# A helical minibinder against mouse natural cytotoxicity triggering receptor 1

The surface that this binder covered was a stretch of strands and adjoining loops, with aromatic side chains in the middle and polar groups around them. It belongs to an Ig-like domain of mouse natural cytotoxicity triggering receptor 1, an activating receptor of natural killer cells.

The target sequence: KPSIMVTNGNSVNIWCQGAQSASEYQLYFEGSFFALERPKPSRSMNKVRFFISQMTSHTAGIYTCFYQSGELWSKSSNPLKLVVT

The starting binder, 88 residues long: SEAFVRRLRRRLIRYAREKGYDDFADQLEKHMDDKRVLARAISFMSFIVRREGDEEGERFIQELKRELMENPELRRAYLEVLREMAAQ

Predicted complex (target, then binder):
């Protein structure tokens, strides 16, 4: 799985690929819910950004995301490993 | 009641910040009207306290779960979240 190294205390953007019709994106950390983003009605995008303002050893690890289109949830994204140095 | 929900959310937010999960706490504040977000957040903090072996934290989270189950709306949201997670 891909890894990204982030200096402790620095910010990171995690992009979640989805679909044009996606109504909600959920970011998971180590298999547990971590964050949610809802696309703005005025902007049509097939992806969303999750912003983590300060990476620490507490938030280092494996991130995945899901999106909802209609009533159906996508399968999990490819995992992204964030390593804090 | 809404007051009950707000009190439970505030306690969880405070705990998350104390444990060093400020970005997660910001998420709870951002989605404060979403009872399903609250239910999912309890699951996250349960995972964290177990991972860290935090006995005091486990008691805190179990107390929050008990209080959540006493509120019909929150209980419904929690059960829906569990069903969704099982289907993913």
């Amino acid at each position: 799985k891909p890894s990204i190294m982030v200096t402790n205390g620095n910010s990171v953007n995690i992009w979640c690929q989805g679909a044009q019709s996606a109504s909600e994106y959920q970011l998971y950390f180590e298999g547990s819910f971590f964050a949610l983003e809802r696309p703005k009605p005025s902007r049509s995008m097939n992806k969303v950004r999750f912003f983590i303002s300060q990476m620490t050893s507490h938030t280092a690890g494996i991130y995945t995301c899901f999106y909802q289109s209609g009533e159906l949830w996508s399968k999990s994204s490819n995992p992204l490993k964030l390593v804090v140095t | 009641s809404e007051a009950f929900v707000r009190r439970l959310r505030r306690r969880l937010i405070r705990y998350a910040r104390e444990k060093g999960y400020d970005d997660f706490a910001d998420q709870l504040e951002k989605h404060m009207d979403d009872k399903r977000v609250l239910a999912r957040a309890i699951s996250f903090m349960s995972f964290i306290v177990r991972r860290e072996g935090d006995e005091e934290g486990e008691r805190f989270i179990q107390e929050l779960k008990r209080e959540l189950m006493e509120n019909p709306e929150l209980r419904r949201a929690y059960l829906e979240v569990l069903r969704e997670m099982a289907a993913q």

Every structure and outcome here came from computation, with no experiment behind it. Each mutant was made from the running best and compared with it, and mutations always refer to the binder.

## The strand edge and its neighbours

We began with D23N, Q27Y and E84I. Binder D23 packed against target I52 and S53 and hydrogen-bonded to S53, including its backbone. Binder Q27 lay on target A35 and bonded to the L36 backbone, while binder E84 grazed target W73. The mutations rendered the binder far less potent in the prediction. No reliable pose emerged, so the blame could not be divided.

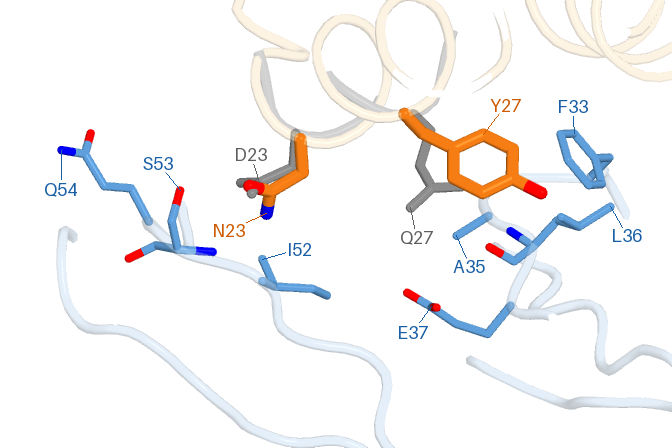
D23N and Q27Y overlaid on the earlier pose near target A35, L36, I52 and S53, with old side chains gray, new ones orange and target residues blue. Throughout, dashed lines are the polar contacts of just the one model drawn; some don't hold up in repeat predictions, and the text doesn't count them.

Next came D23E, V37T and F47K. Besides the aspartate's bonds to target S53, these involved a valine resting on target F33 and a ring against target E30 and S32. The effect on the predicted hold? Much looser, with no dependable pose. Making two nonpolar contacts polar may have contributed.

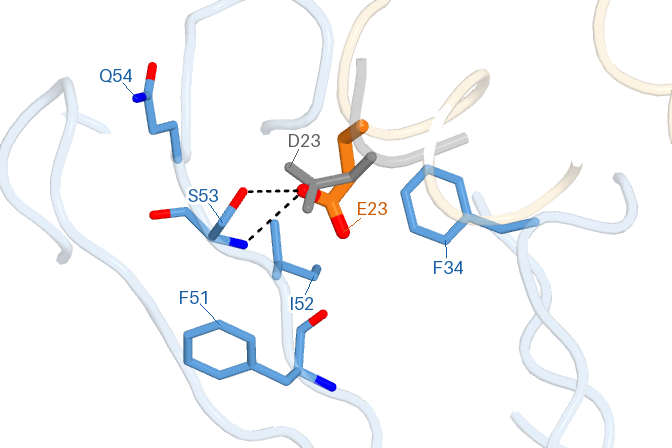
D23E beside target I52, S53 and Q54.

Y21R, F24Y and I48M changed a tyrosine lying on target H58 and T59, a phenylalanine on target F33 and F34, and an isoleucine brushing target F29. Relative to the running best, computed binding deteriorated sharply. The complex was too uncertain to read, though added polarity could have disturbed the aromatic packing.

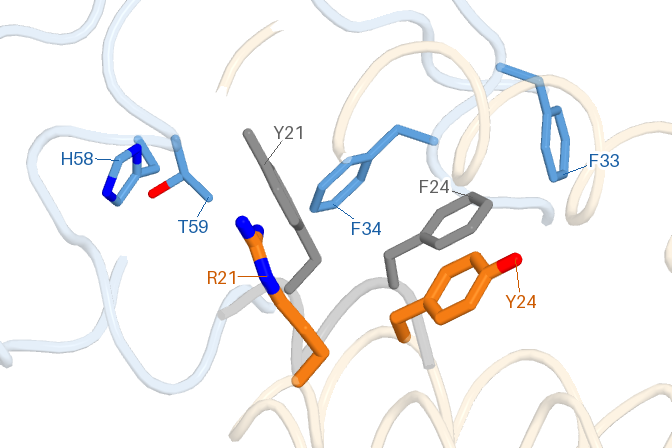
Y21R and F24Y with target F33, F34, H58 and T59.

D23E, Q27I and F47H revisited the residues facing target S53, the L36 backbone, and E30 and S32, respectively. With these, the modelled association seemed to weaken greatly, and the binder found no clear placement. One possible cause was that isoleucine has no side-chain group for hydrogen bonding.

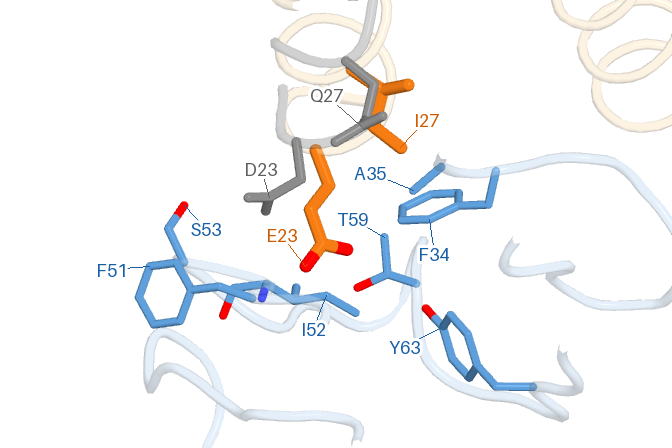
D23E and Q27I overlaid on the earlier pose near target A35, I52 and S53.

Q27N, F47R and R51V altered the glutamine at target A35 and L36, the ring at target E30 and S32, and an arginine skimming target F29, E30 and H58. The binder ended up with about the same predicted binding as before. Binder N27 kept the glutamine's contacts, R47 only grazed its neighbours, and V51 made no lasting contact. Binder F24 also left target F33, and binder Q88 left target F66. A tie like this can hide opposing effects.

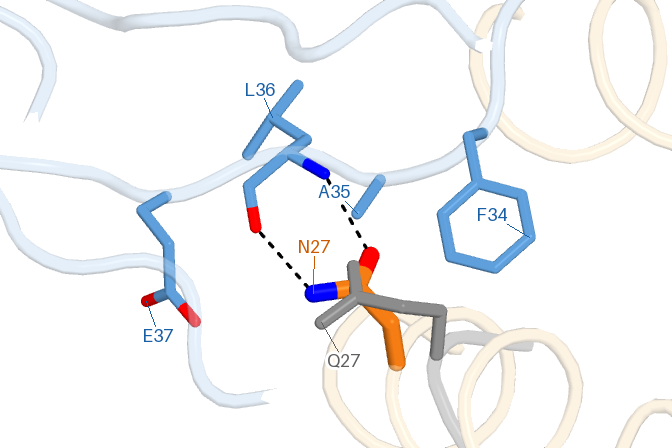
Q27N beside target A35 and L36.

Then came D23E, A41S and F44L. Binder D23 still held target S53, binder A41 just reached target F33, and binder F44 sat among target F29, S32, F33 and F34. This set rendered the binder much less potent by prediction, leaving no trustworthy pose. The longer acid or the missing ring could each have been responsible.

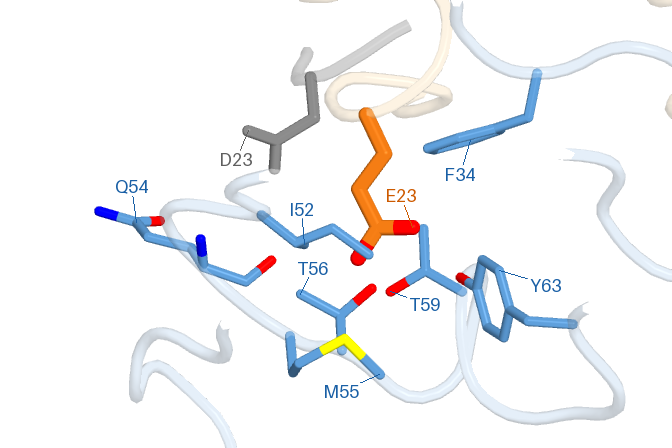
D23E overlaid on the earlier pose near target F34, I52 and Q54.

Q27N was also tried alone, shortening the amide that met target A35 and the L36 backbone. The computed hold became much tighter, and this mutant became the running best. Asparagine made the same contacts, so they did not explain the gain; perhaps a shorter side chain gave up less freedom in forming the bond. In hindsight, F47R and R51V together had apparently cancelled this benefit.

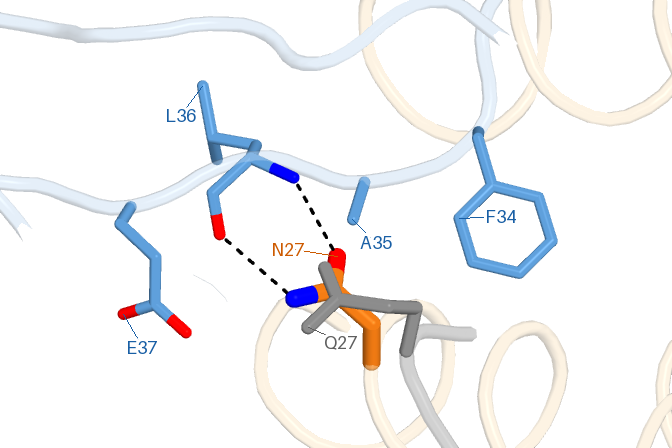
Q27N on its own, with target F34, A35, L36 and E37.

## The aromatic patch and its flanks

With N27 in place, we turn to H31F, V37I and R40E. Binder H31 and V37 both touched target L36, the histidine also bonding to its backbone. Binder R40 hydrogen-bonded to target Q26 and Y28 and lay on F33. Predicted binding fell far below the running best, with no settled pose. Phenylalanine could not have supplied the histidine's bond, although the charge reversal was also a suspect.

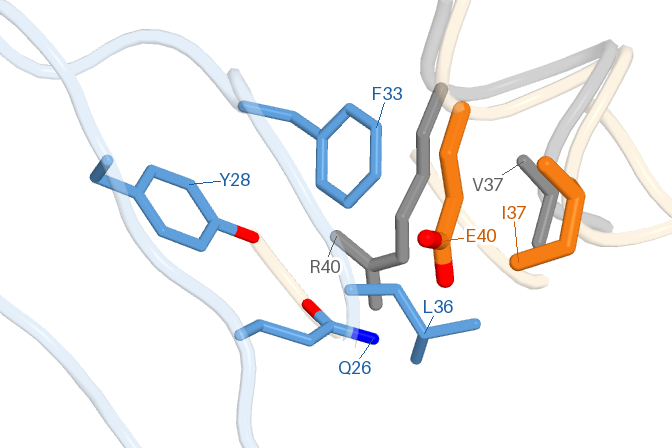
R40E and V37I overlaid on the earlier pose near target Q26, Y28, F33 and L36.

R40M, F44L and R51E replaced that same arginine, the ring at target F33 and F34, and an arginine that now touched target F29 and bonded to the H58 backbone. With this trio, the modelled association seemed to deteriorate badly. No credible pose was available to separate their effects.

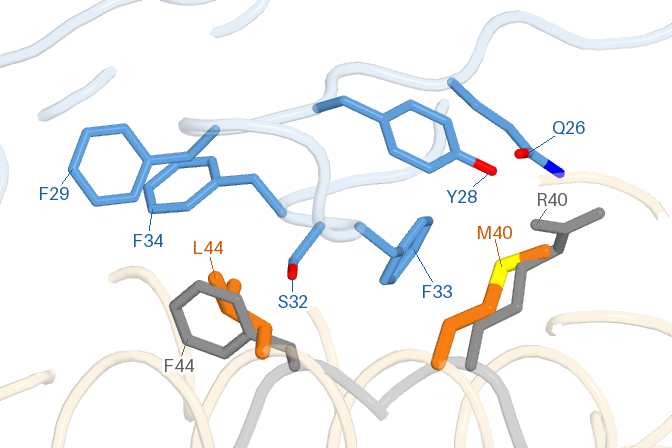
F44L and R40M among target Q26, Y28, F29, F33 and F34.

As for F47L, which replaced the ring against target E30 and S32, the binder ended up binding worse in the model. Leucine retained only target S32. Binder V37 gained target F33, but binder R51 lost both target F29 and its bond to H58. The larger ring had probably helped seat this end of the helix.

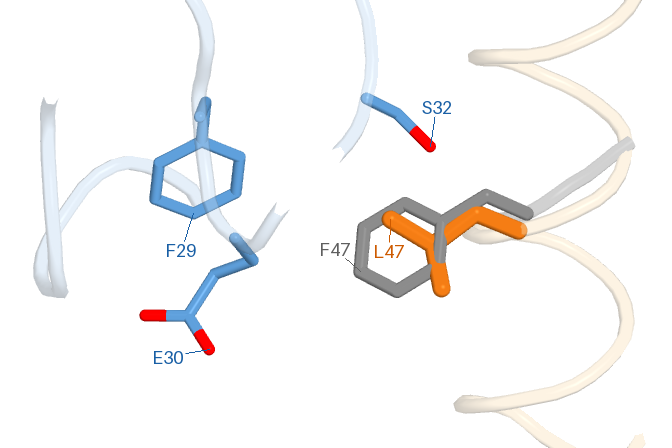
F47L beside target F29, E30 and S32.

Y21E, N27W and H31F changed the tyrosine on target H58 and T59 and both residues bonding to the target's L36 backbone. They rendered the binder far less potent, according to the prediction. The pose was unresolved, but bulky rings plausibly fitted poorly where smaller polar groups had met the backbone.

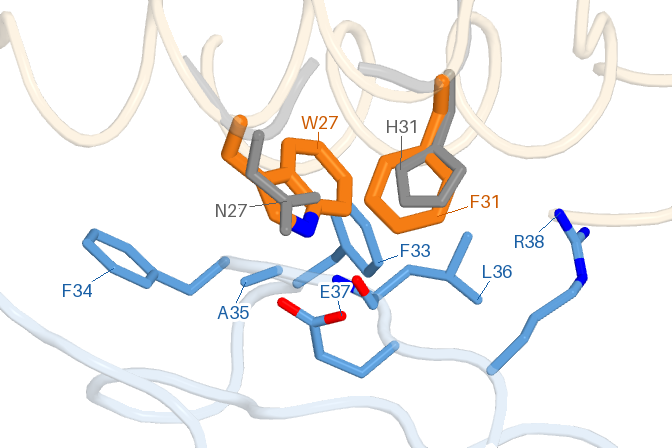
N27W and H31F overlaid on the earlier pose near target A35, L36 and E37.

F44Y added just a hydroxyl to the ring surrounded by target F29, S32, F33 and F34. The expected hold was much looser, and no convincing pose remained. The hydroxyl may have lacked room or a bonding partner in this largely nonpolar site.

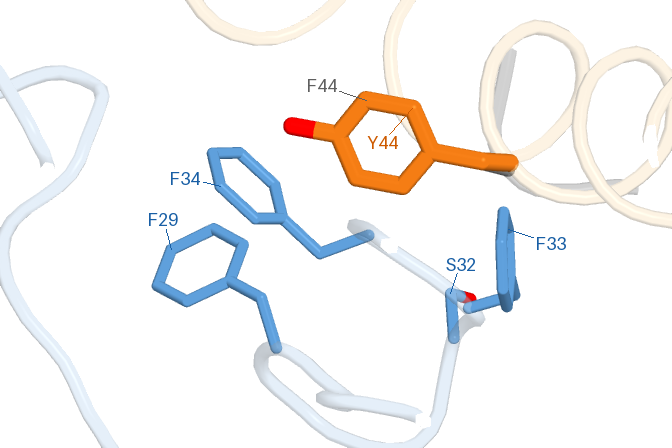
F44Y among target F29, S32, F33 and F34.

## The polar rim

D23L replaced the aspartate that packed on target I52 and bonded to S53. Against the running best, predicted binding deteriorated steeply. Leucine nestled against target F34, F51 and I52, but the hydrogen bonds were gone. Extra nonpolar contact apparently could not pay for them.

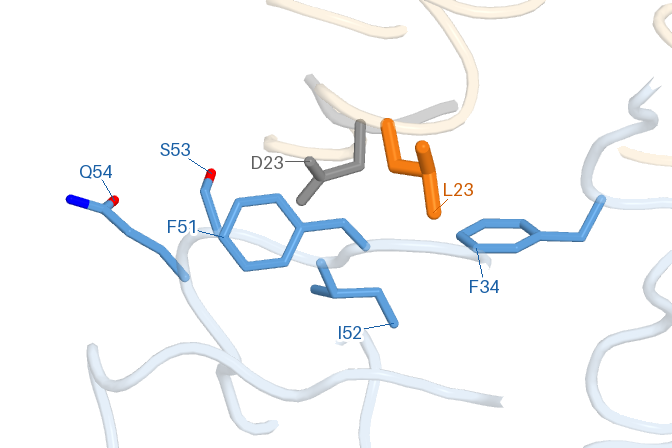
D23L beside target F34, F51, I52 and S53.

R9A, R40L and E52D followed. Binder R9 had no lasting target contact, binder R40 engaged target Q26, Y28 and F33, and binder E52 brushed target H58. With these, the computed association seemed to improve, and all three were carried forward. Binder L40 touched only target F33, while A9 and D52 made no steady contact. Binder R36 gained a salt bridge to target E24, though it also approached the like-charged target R38. Binder F44 lost target F29 and S32, and binder R51 lost target F29. The new bridge or leucine's packing may have helped, but no mutation was isolated.

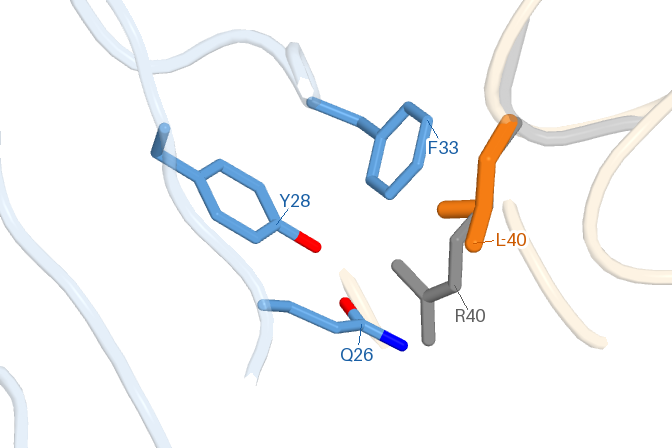
R40L with target Q26, Y28 and F33.

K30R, A41L and R51Q changed a lysine paired with target E37, the alanine near target F33, and the arginine bonded to the target's H58 backbone. The binder ended up with far worse predicted binding. Binder R30 preserved the salt bridge, whereas L41 and Q51 had no stable target contact. The lost bond or crowding by leucine might have been the cause.

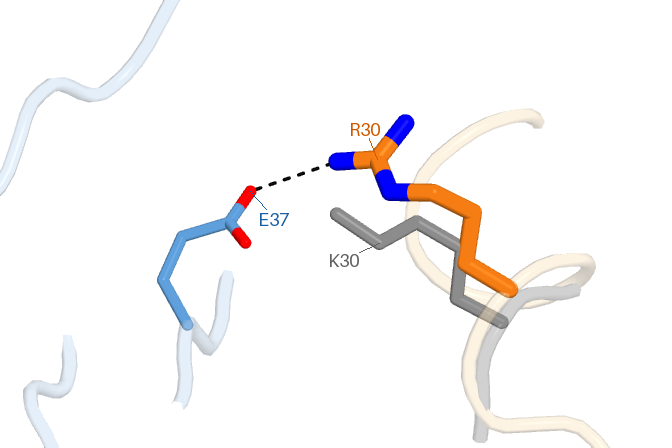
K30R beside target E37.

D23E, N27Y and D34Q altered the aspartate at target S53, the asparagine now bonding to target E37 as well as L36, and an aspartate paired with target R38. The mutant was predicted to be much less potent and had no reliable pose. Several polar links were at stake together, so none could be singled out.

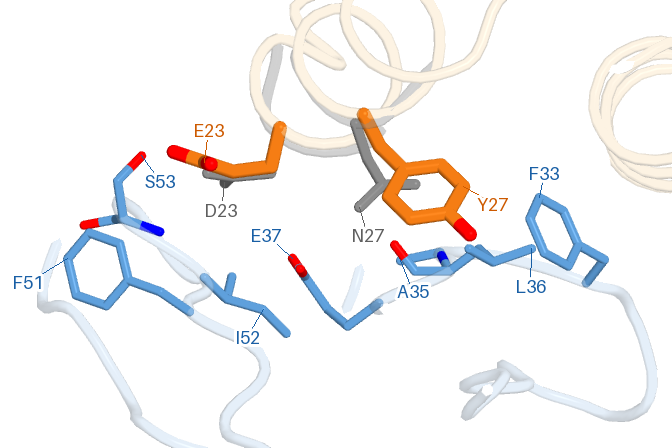
D23E and N27Y overlaid on the earlier pose near target L36, E37, I52 and S53.

F47R replaced the ring that by then lay against target F29, E30 and S32. The modelled hold was looser. Arginine bonded to the target's E30 backbone but gave up the packing. Binder D23 gained a bond to the target's Q54 backbone and binder F44 regained target F29 and S32, while binder R51 lost its bond to target H58. As with leucine, the ring's broad face seemed hard to replace.

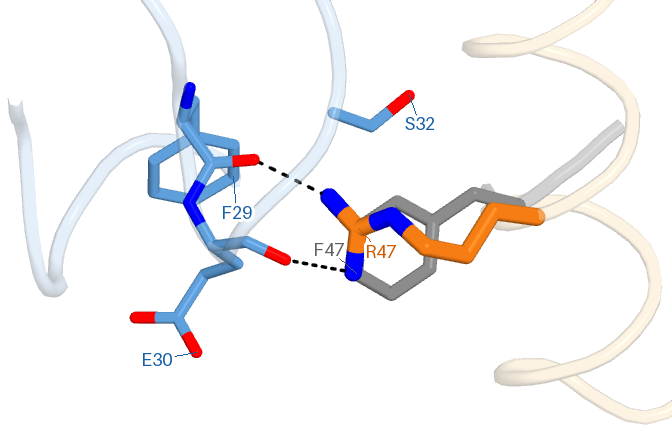
F47R beside target F29, E30 and S32.

## The whole interface

The best design overall carried R9A, Q27N, R40L and E52D. It was predicted to bind far better than the start, with a confidently modelled interface.

Its sequence: SEAFVRRLARRLIRYAREKGYDDFADNLEKHMDDKRVLALAISFMSFIVRRDGDEEGERFIQELKRELMENPELRRAYLEVLREMAAQ

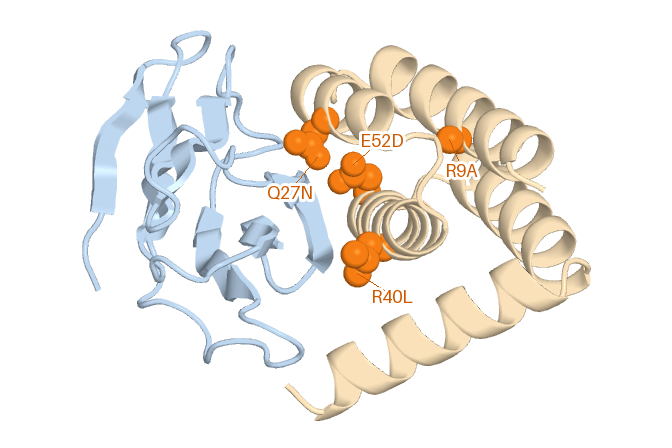
The final complex, with the target pale blue, the binder pale orange and side chains that differ from the start as orange spheres.

So what did this target want? The predictions favored phenylalanine at binder position 44 against target F33 and F34, and at 47 against target F29, E30 and S32. Around that core they favored short polar side chains: aspartate at 23 for target S53, and asparagine at 27 for the target's L36 backbone. These four positions had the clearest evidence, from single mutations.

The favored design also kept Y21, F24 and L40 for packing, H31 and R51 for bonds to the target backbone, and K30, D34 and R36 opposite target E37, R38 and E24. Their individual worth was not established.

The predictions argued against a hydroxyl on F44, leucine or arginine at 47, and trading the hydrogen bonds of D23 for nonpolar contact. Glutamate at 23 and bulky residues at 27 also appeared only in mutants with much weaker predicted binding, though always alongside other mutations.